# Shaping a nanobody against Killer protein

An arginine projects from a helix of the bacterial Killer protein, and side chains from two loops of the starting nanobody gather around it. Every structure and binding outcome described here is computed, and none comes from an experiment.

Target sequence: MIKSLKHKGLEEFFNSGSTRGIQAAHANKLRMQLAALDTATVIEDMNIPGYRLHPLKGDRKGLWSITVNGNWRVTFEFTDGNVYIVNYEDYH

Starting nanobody: QLQLVESGGGLVQAGGSMRLSCAASGSIFVSLMGWHRQAPGKQRELVAAIFDTETKYDDSVKGRFTISRDNTKNTVYLQMNSLKVEDTAVYYCARLKVNTFEAAYWGQGTQVTVSS

In silico complex, binder last:
């Protein structure tokens, strides 16, 4: 279950459906990814074709990443069936 | 902690109608929501599901049941028309996994009894 989001625009989308703070072209993909995150009970539930699920390393150790498209990622912490600090970021 | 609270169940005559409601304690905007039912001696079965504007129905209820949602109230509805004795069951609201349609979270259920 999603317990917290870091990205304010993504949080607004999660709570209300407003696309004001996200790219509108990502809305359908983000809706599906958030739905999957909100119902994940084990991290392997996020190992969905095309998501390219992987753990982050170094200063970002403890976070996971999935691909929205191209350079865009959703990152999150997964602990005991709950999802924390969900972020939406451009990897350049 | 997510809470799903069903209401609207009860006794109805065959051919009658009933509307079930499911109030969620949090936002359901990005959620795949559904109704399952469990008849006596049977396993729970998916009856209807909704994600955004897309709906799915079990063949036994198509044309008779309509799932809908009100995101501003975080509520899912099941309108049941032309009820049959075979529709007698405990009806459960659920938040579903999008890839499997398996329930991740259940409500407590509401009894629907259809009498002839």
């Amino acid at each position: 279950m999603i317990k917290s989001l870091k990205h304010k625009g993504l949080e607004e989308f999660f709570n209300s459906g407003s696309t004001r703070g996200i790219q509108a072209a990502h809305a359908n993909k983000l809706r599906m990814q958030l739905a999957a995150l909100d119902t994940a009970t084990v991290i392997e539930d996020m190992n969905i074709p095309g998501y390219r699920l992987h753990p982050l390393k170094g200063d970002r150790k403890g976070l996971w990443s999935i691909t929205v498209n191209g350079n865009w990622r959703v990152t999150f912490e997964f602990t005991d069936g709950n999802v924390y600090i969900v972020n939406y970021e451009d990897y350049h | 902690q997510l809470q799903l609270v069903e209401s609207g169940g009860g006794l109805v005559q065959a051919g009658g109608s009933m509307r079930l409601s499911c109030a969620a304690s949090g936002s359901i905007f990005v959620s795949l929501m559904g109704w399952h039912r469990q008849a006596p001696g049977k396993q729970r079965e998916l009856v209807a599901a909704i994600f955004d504007t897309e709906t799915k129905y079990d063949d036994s209820v198509k044309g008779r049941f309509t799932i809908s949602r009100d995101n501003t109230k975080n509520t899912v509805y099941l309108q049941m028309n032309s009820l049959k004795v075979e529709d007698t069951a405990v009806y459960y609201c659920a938040r579903l996994k999008v890839n499997t349609f398996e329930a991740a979270y259940w409500g407590q259920g509401t009894q629907v009894t259809v009498s002839s």

Residues are numbered sequentially along each chain, without an antibody numbering scheme, making that arginine the target's Arg31. All mutations are in the nanobody, whose binding loops are CDR1, CDR2 and CDR3. Each design is built from and compared with the current lead, initially the starting nanobody.

## Tyr105Phe

Tyr105 in CDR3 hydrogen-bonds to the backbone of target Met1. What happens without its hydroxyl?

Result: Predicted binding is essentially unchanged, and the mutation is not kept. Phe105 rests against Met1, suggesting that the hydrogen bond is dispensable.

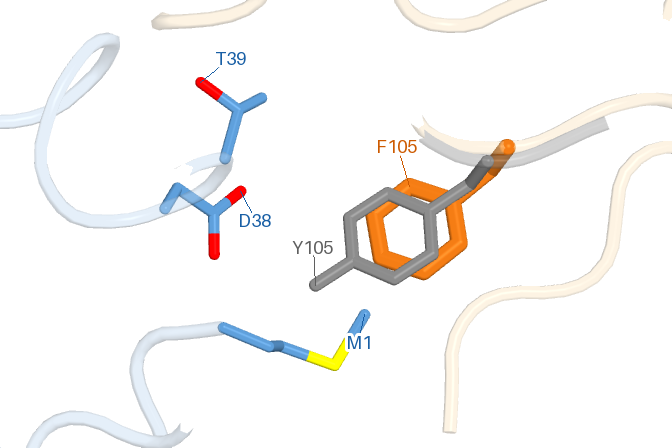
Tyr105Phe is shown with the old side chain in gray, the new in orange, and target Met1, Asp38 and Thr39 in blue. Only one of the repeated predictions is pictured each time, with dashes for its possible hydrogen bonds; the text goes by what most predictions agree on, which may be fewer bonds.

## Phe29Lys/Leu96Trp

Phe29 in CDR1 contacts target Phe13, Ser16, Gly17 and Arg31, while Leu96 in CDR3 grazes target Thr39. How do lysine and tryptophan fare in their places?

Result: This is a far poorer predicted binder, with no reliably modelled complex. Either the lost ring at 29 or the added bulk at 96 could be responsible.

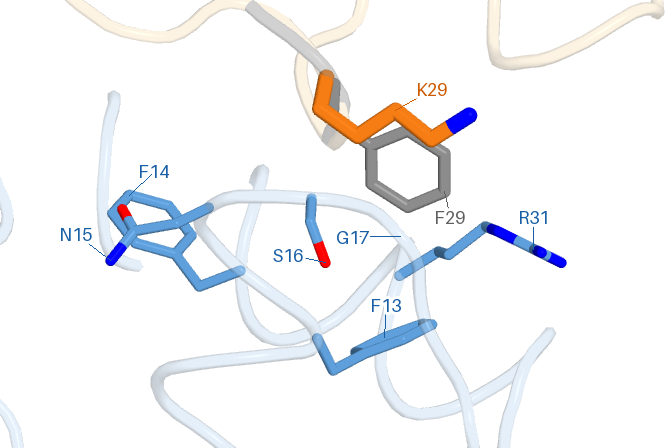
Phe29Lys is shown with target Phe13 through Gly17 and Arg31.

## Tyr105Thr

What if Tyr105, which bonds to the backbone of target Met1, becomes a small threonine?

Result: The predicted effect is neutral, and the current lead stays. Thr105 makes no lasting target contact, and nanobody Phe29 loses touch with target Ser16. The ring at 105 apparently contributes little here.

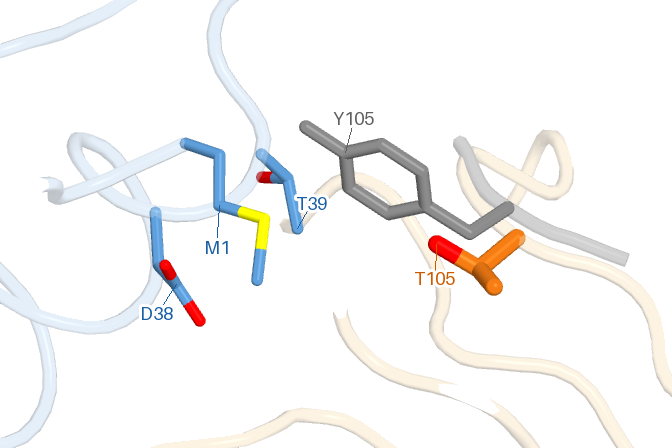
Tyr105Thr is shown with target Met1, Asp38 and Thr39.

## Val98Lys

Val98 in CDR3 lies against target Met32, Ala35 and Ala36. What does lysine do there?

Result: It is predicted to diminish binding, and its placement is uncertain. This nonpolar helix face probably offers a charged group little in exchange for shedding water.

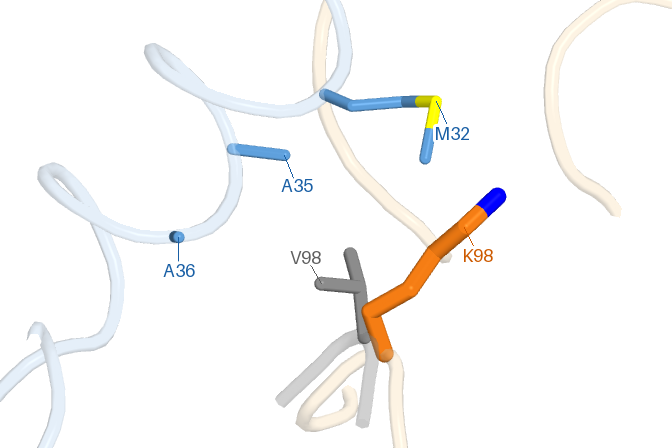
Val98Lys is shown with target Met32, Ala35 and Ala36.

## Val30Leu/Asp52Asn

Val30 in CDR1 sits among target Phe14, Arg31 and Leu34, and Asp52 in CDR2 forms a salt bridge with Arg31. What follows from enlarging one and neutralizing the other?

Result: The predicted effect is negative, and no dependable structure emerges. Crowding and the lost charge are both candidates, which this design alone cannot separate.

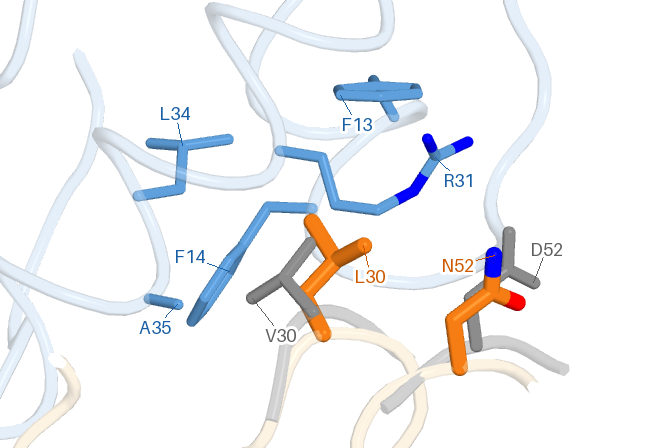
Val30Leu/Asp52Asn is shown with target Phe13, Phe14, Arg31, Leu34 and Ala35.

## Val30Leu

What if Val30, next to target Phe14, Arg31 and Leu34, becomes leucine while Asp52 stays?

Result: The mutation is predicted to diminish binding greatly. The complex is uncertain, but leucine may fit poorly where the shorter valine sits. Since the double mutant suffers less, Asp52Asn may soften the damage, for reasons the contacts do not reveal.

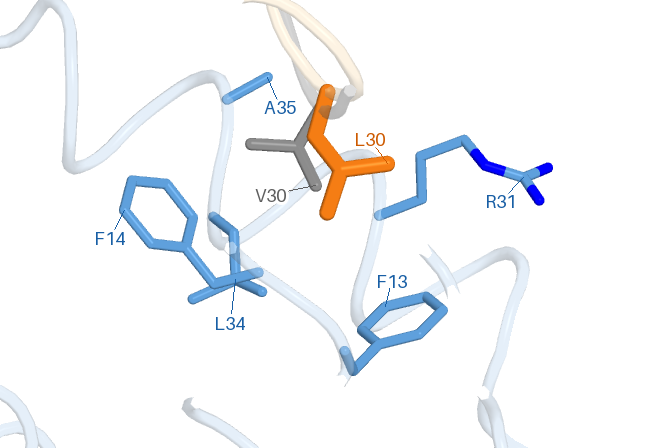
Val30Leu is shown with target Phe13, Phe14, Arg31, Leu34 and Ala35.

## Val30Trp

How does tryptophan compare with Val30 against target Phe14, Arg31 and Leu34?

Result: The design is a poorer predicted binder, with no trustworthy arrangement. The site seems to prefer compact valine, although tryptophan costs less than leucine alone, so size cannot be the whole explanation.

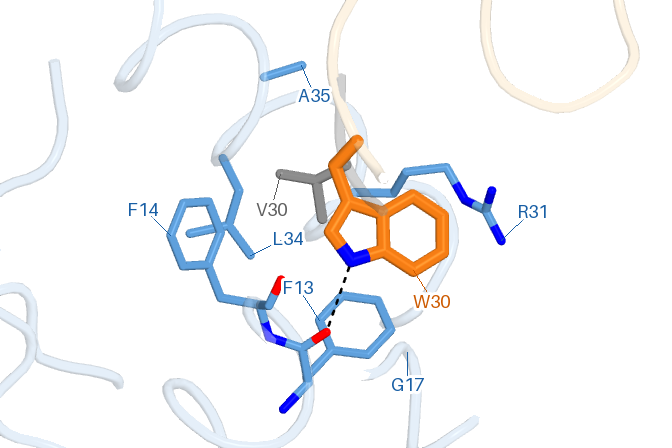
Val30Trp is shown with target Phe13, Phe14, Gly17, Arg31, Leu34 and Ala35.

## Phe51Leu

Phe51 in CDR2 covers target Arg31, Met32 and Ala35. What comes of trading its ring for leucine?

Result: The predicted effect is negative, and the new contacts are uncertain. Both residues are hydrophobic, so the ring's broad, flat surface may be what suits this helix.

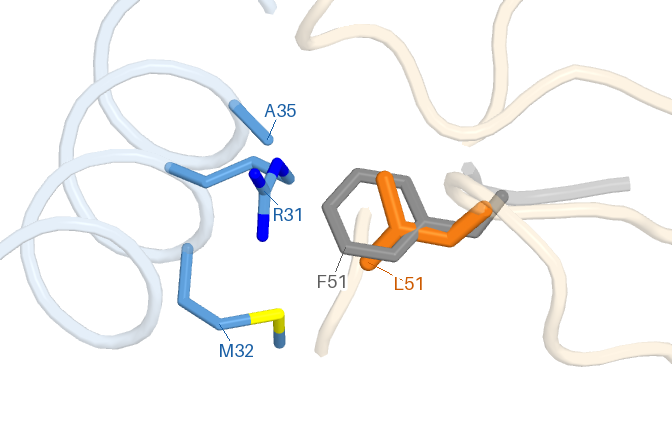
Phe51Leu is shown with target Arg31, Met32 and Ala35.

## Phe29Tyr

Phe29 touches target Phe13, Ser16, Gly17 and Arg31. What does adding a hydroxyl do?

Result: It is predicted to boost binding, and this design becomes the current lead. Tyr29 lies along target Asn15, Ser16 and Gly17, while nanobody Val30 gains contact with target Phe13 and nanobody Tyr105 settles against target Met1. A ring with a polar tip plausibly suits this polar helix end.

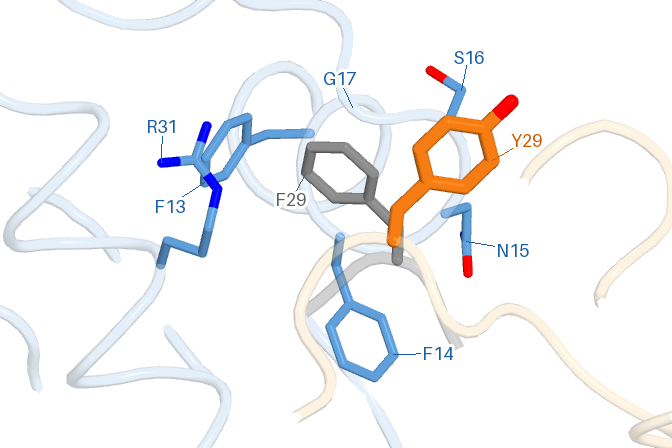
Phe29Tyr is shown with target Phe13 through Gly17 and Arg31.

## Tyr29Arg

Tyr29 now rests on target Asn15, Ser16 and Gly17. How does arginine serve instead?

Result: It makes a poorer predicted binder. Arg29 hydrogen-bonds to the backbones of Asn15 and Ser16, and nanobody Lys97 gains packing against target Asp45. However, nanobody Ser27 lets go of target Asn15, and Val30 of target Phe13. The new bonds apparently do not repay the loss of the ring and these neighboring contacts.

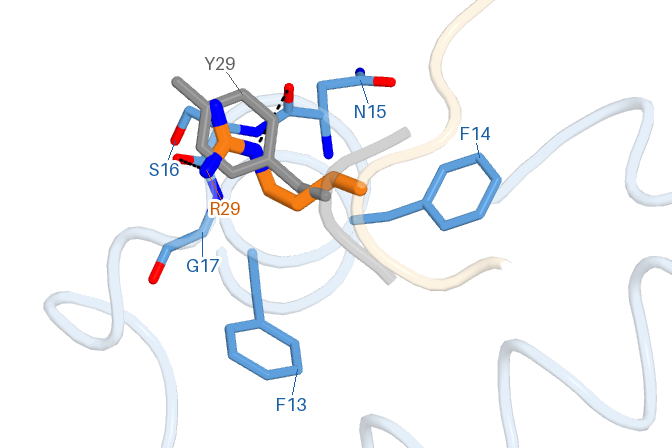
Tyr29Arg is shown with target Phe13 through Gly17.

## Asp52Pro/Lys97Arg

Asp52 forms a salt bridge with target Arg31, and Lys97 in CDR3 forms one with target Asp45. What if they become proline and arginine?

Result: The predicted effect is strongly negative, leaving the complex unresolved. Proline removes a charge and restricts the backbone, while arginine keeps its charge but changes shape. Neither mutation is tested alone.

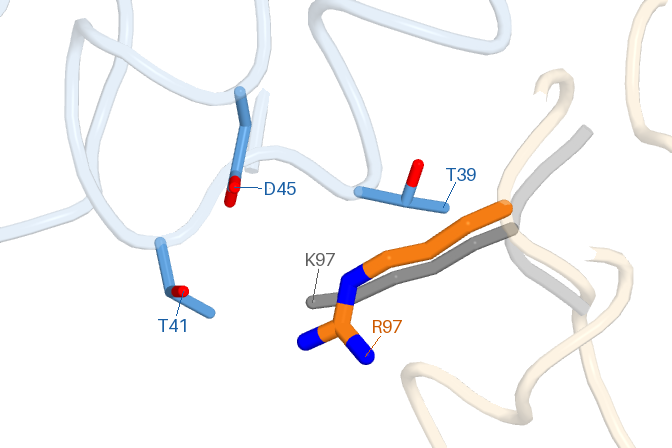
Lys97Arg is shown with target Thr39, Thr41 and Asp45.

## Val30Leu alongside Tyr29

In the current lead, Val30 contacts target Phe13, Phe14, Arg31 and Leu34. How does leucine fare in this setting?

Result: Again the design is a far poorer predicted binder and cannot be placed reliably. The preference for valine holds with either aromatic neighbor, suggesting a local shape requirement.

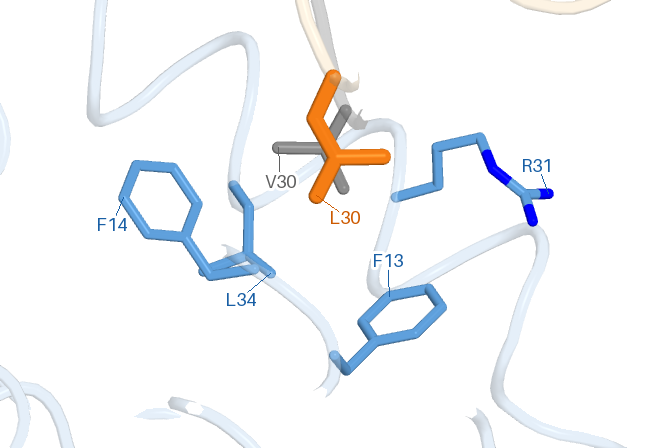
Val30Leu is shown with target Phe13, Phe14, Arg31 and Leu34.

## Ser27Thr/Tyr105Phe

Ser27 in CDR1 hydrogen-bonds to the backbones of target Phe14 and Asn15, and Tyr105 leans on target Met1. What if the first gains a methyl and the second loses its hydroxyl?

Result: Together they are predicted to diminish binding. Thr27 keeps the bond to Asn15 but not to Phe14, and Phe105 still touches Met1. Because Tyr105Phe is neutral in the starting nanobody, threonine is the likelier cause.

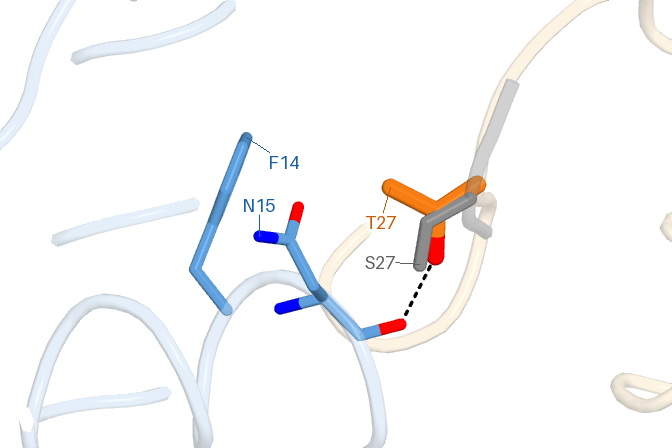
Ser27Thr is shown with target Phe14 and Asn15.

## Ala104Phe

Ala104 in CDR3 meets target Thr39. What does a phenyl ring do here?

Result: The predicted effect is large and negative. No credible complex shows why, but there may be room for little more than alanine's methyl.

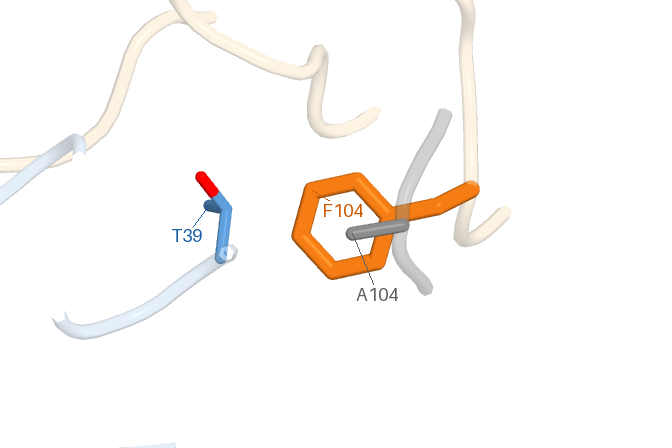
Ala104Phe is shown with target Thr39.

## Tyr29Met

What if flexible methionine replaces Tyr29 along target Asn15, Ser16 and Gly17?

Result: A poorer predicted binder emerges. Met29 reaches only Ser16 and Gly17. As with arginine, nanobody Ser27 loses target Asn15 and nanobody Val30 loses target Phe13, hinting that tyrosine helps position the surrounding loop.

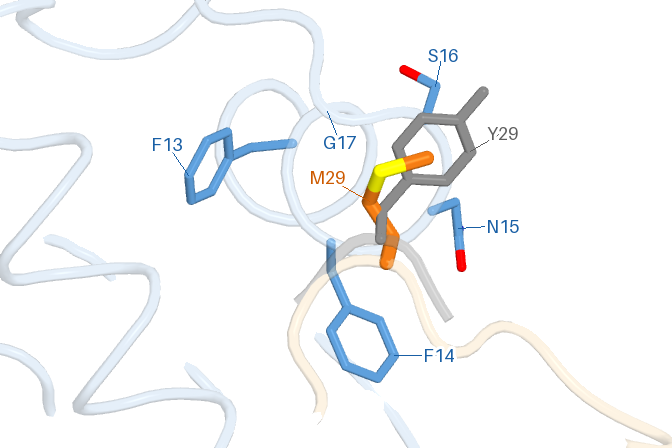
Tyr29Met is shown with target Phe13 through Gly17.

## Arg95Val/Asn99Gln

In CDR3, Arg95 forms a salt bridge with target Asp38 and contacts target Thr39, while Asn99 touches target Ile48. What happens with valine and glutamine?

Result: The predicted effect is positive, and both mutations join Tyr29 in the current lead. Val95 only brushes Thr39, and Gln99 stays on Ile48. Nanobody Tyr105 gains a hydrogen bond to the Asp38 backbone, while Val30 loses target Phe13. The salt bridge appears dispensable, though neither mutation can be credited alone.

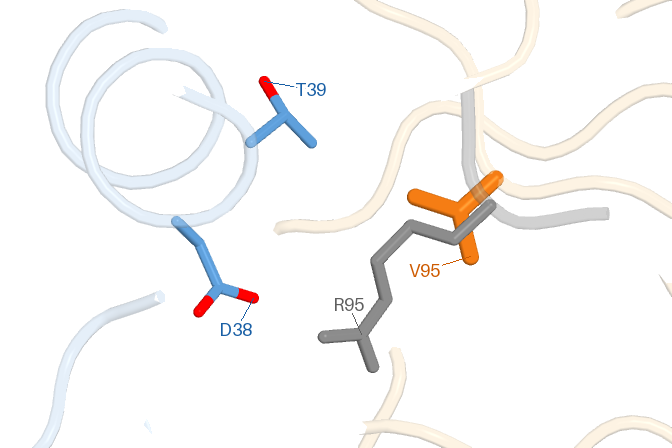
Arg95Val is shown with target Asp38 and Thr39.

## Val95Leu

Val95 makes glancing contact with target Thr39. What changes with leucine?

Result: This is a better predicted binder and becomes the current lead. Leu95 sits against Thr39, and nanobody Val98 picks up contacts with target Met32 and Ala35, as in the starting complex, although Tyr105 loses its bond to target Asp38. Leucine's longer reach probably improves the nonpolar fit.

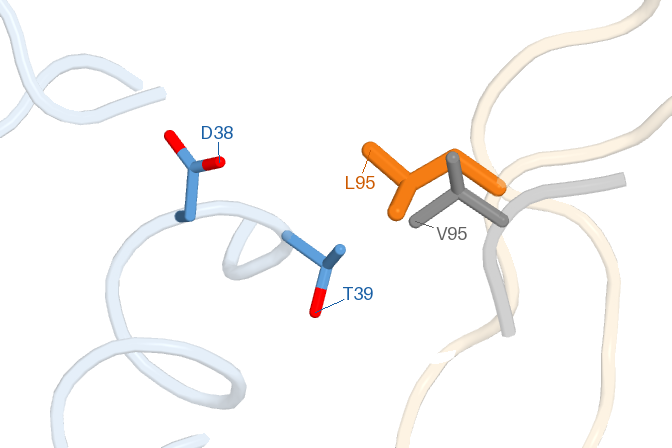
Val95Leu is shown with target Asp38 and Thr39.

## Phe29Tyr/Arg95Leu/Asn99Gln

The best design overall carries these three mutations and is a far better predicted binder than the starting nanobody. In its confidently modelled interface, Tyr29 also hydrogen-bonds to the backbone of target Ser16.

Final nanobody: QLQLVESGGGLVQAGGSMRLSCAASGSIYVSLMGWHRQAPGKQRELVAAIFDTETKYDDSVKGRFTISRDNTKNTVYLQMNSLKVEDTAVYYCALLKVQTFEAAYWGQGTQVTVSS

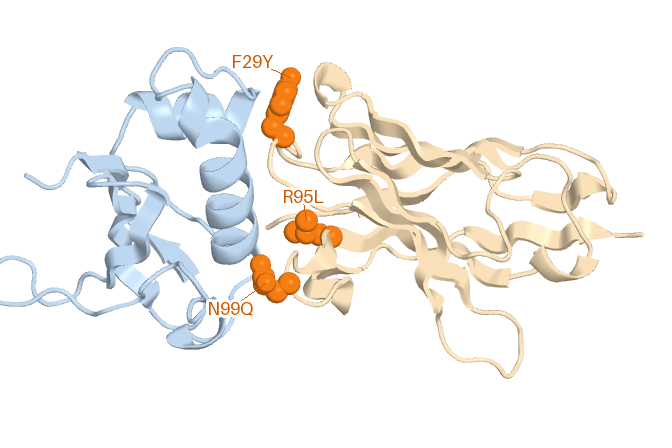
The whole final complex shows the target in pale blue, the nanobody in pale orange, and side chains that differ from the start as orange spheres.

## What does this target want from a binder?

In CDR1, the predictions favor Ser27 bonding to the backbone of target Phe14 and Asn15, a tyrosine ring at 29 along target Asn15 to Gly17, and compact Val30 against target Phe14, Arg31 and Leu34. Along the target helix from Arg31 to Thr39, they favor nonpolar nanobody residues of particular shapes: aromatic Phe51, compact Val98, small Ala104, and leucine over valine at 95.

The best design retains salt bridges from Asp52 to target Arg31 and from Lys97 to target Asp45, and places Gln99 on target Ile48, though no single mutation establishes their worth. Position 105 appears tolerant.

The predictions disfavor enlarging residue 30 or 104, placing lysine at 98, and removing the ring at 29 or 51. With less certainty, they also weigh against threonine at 27.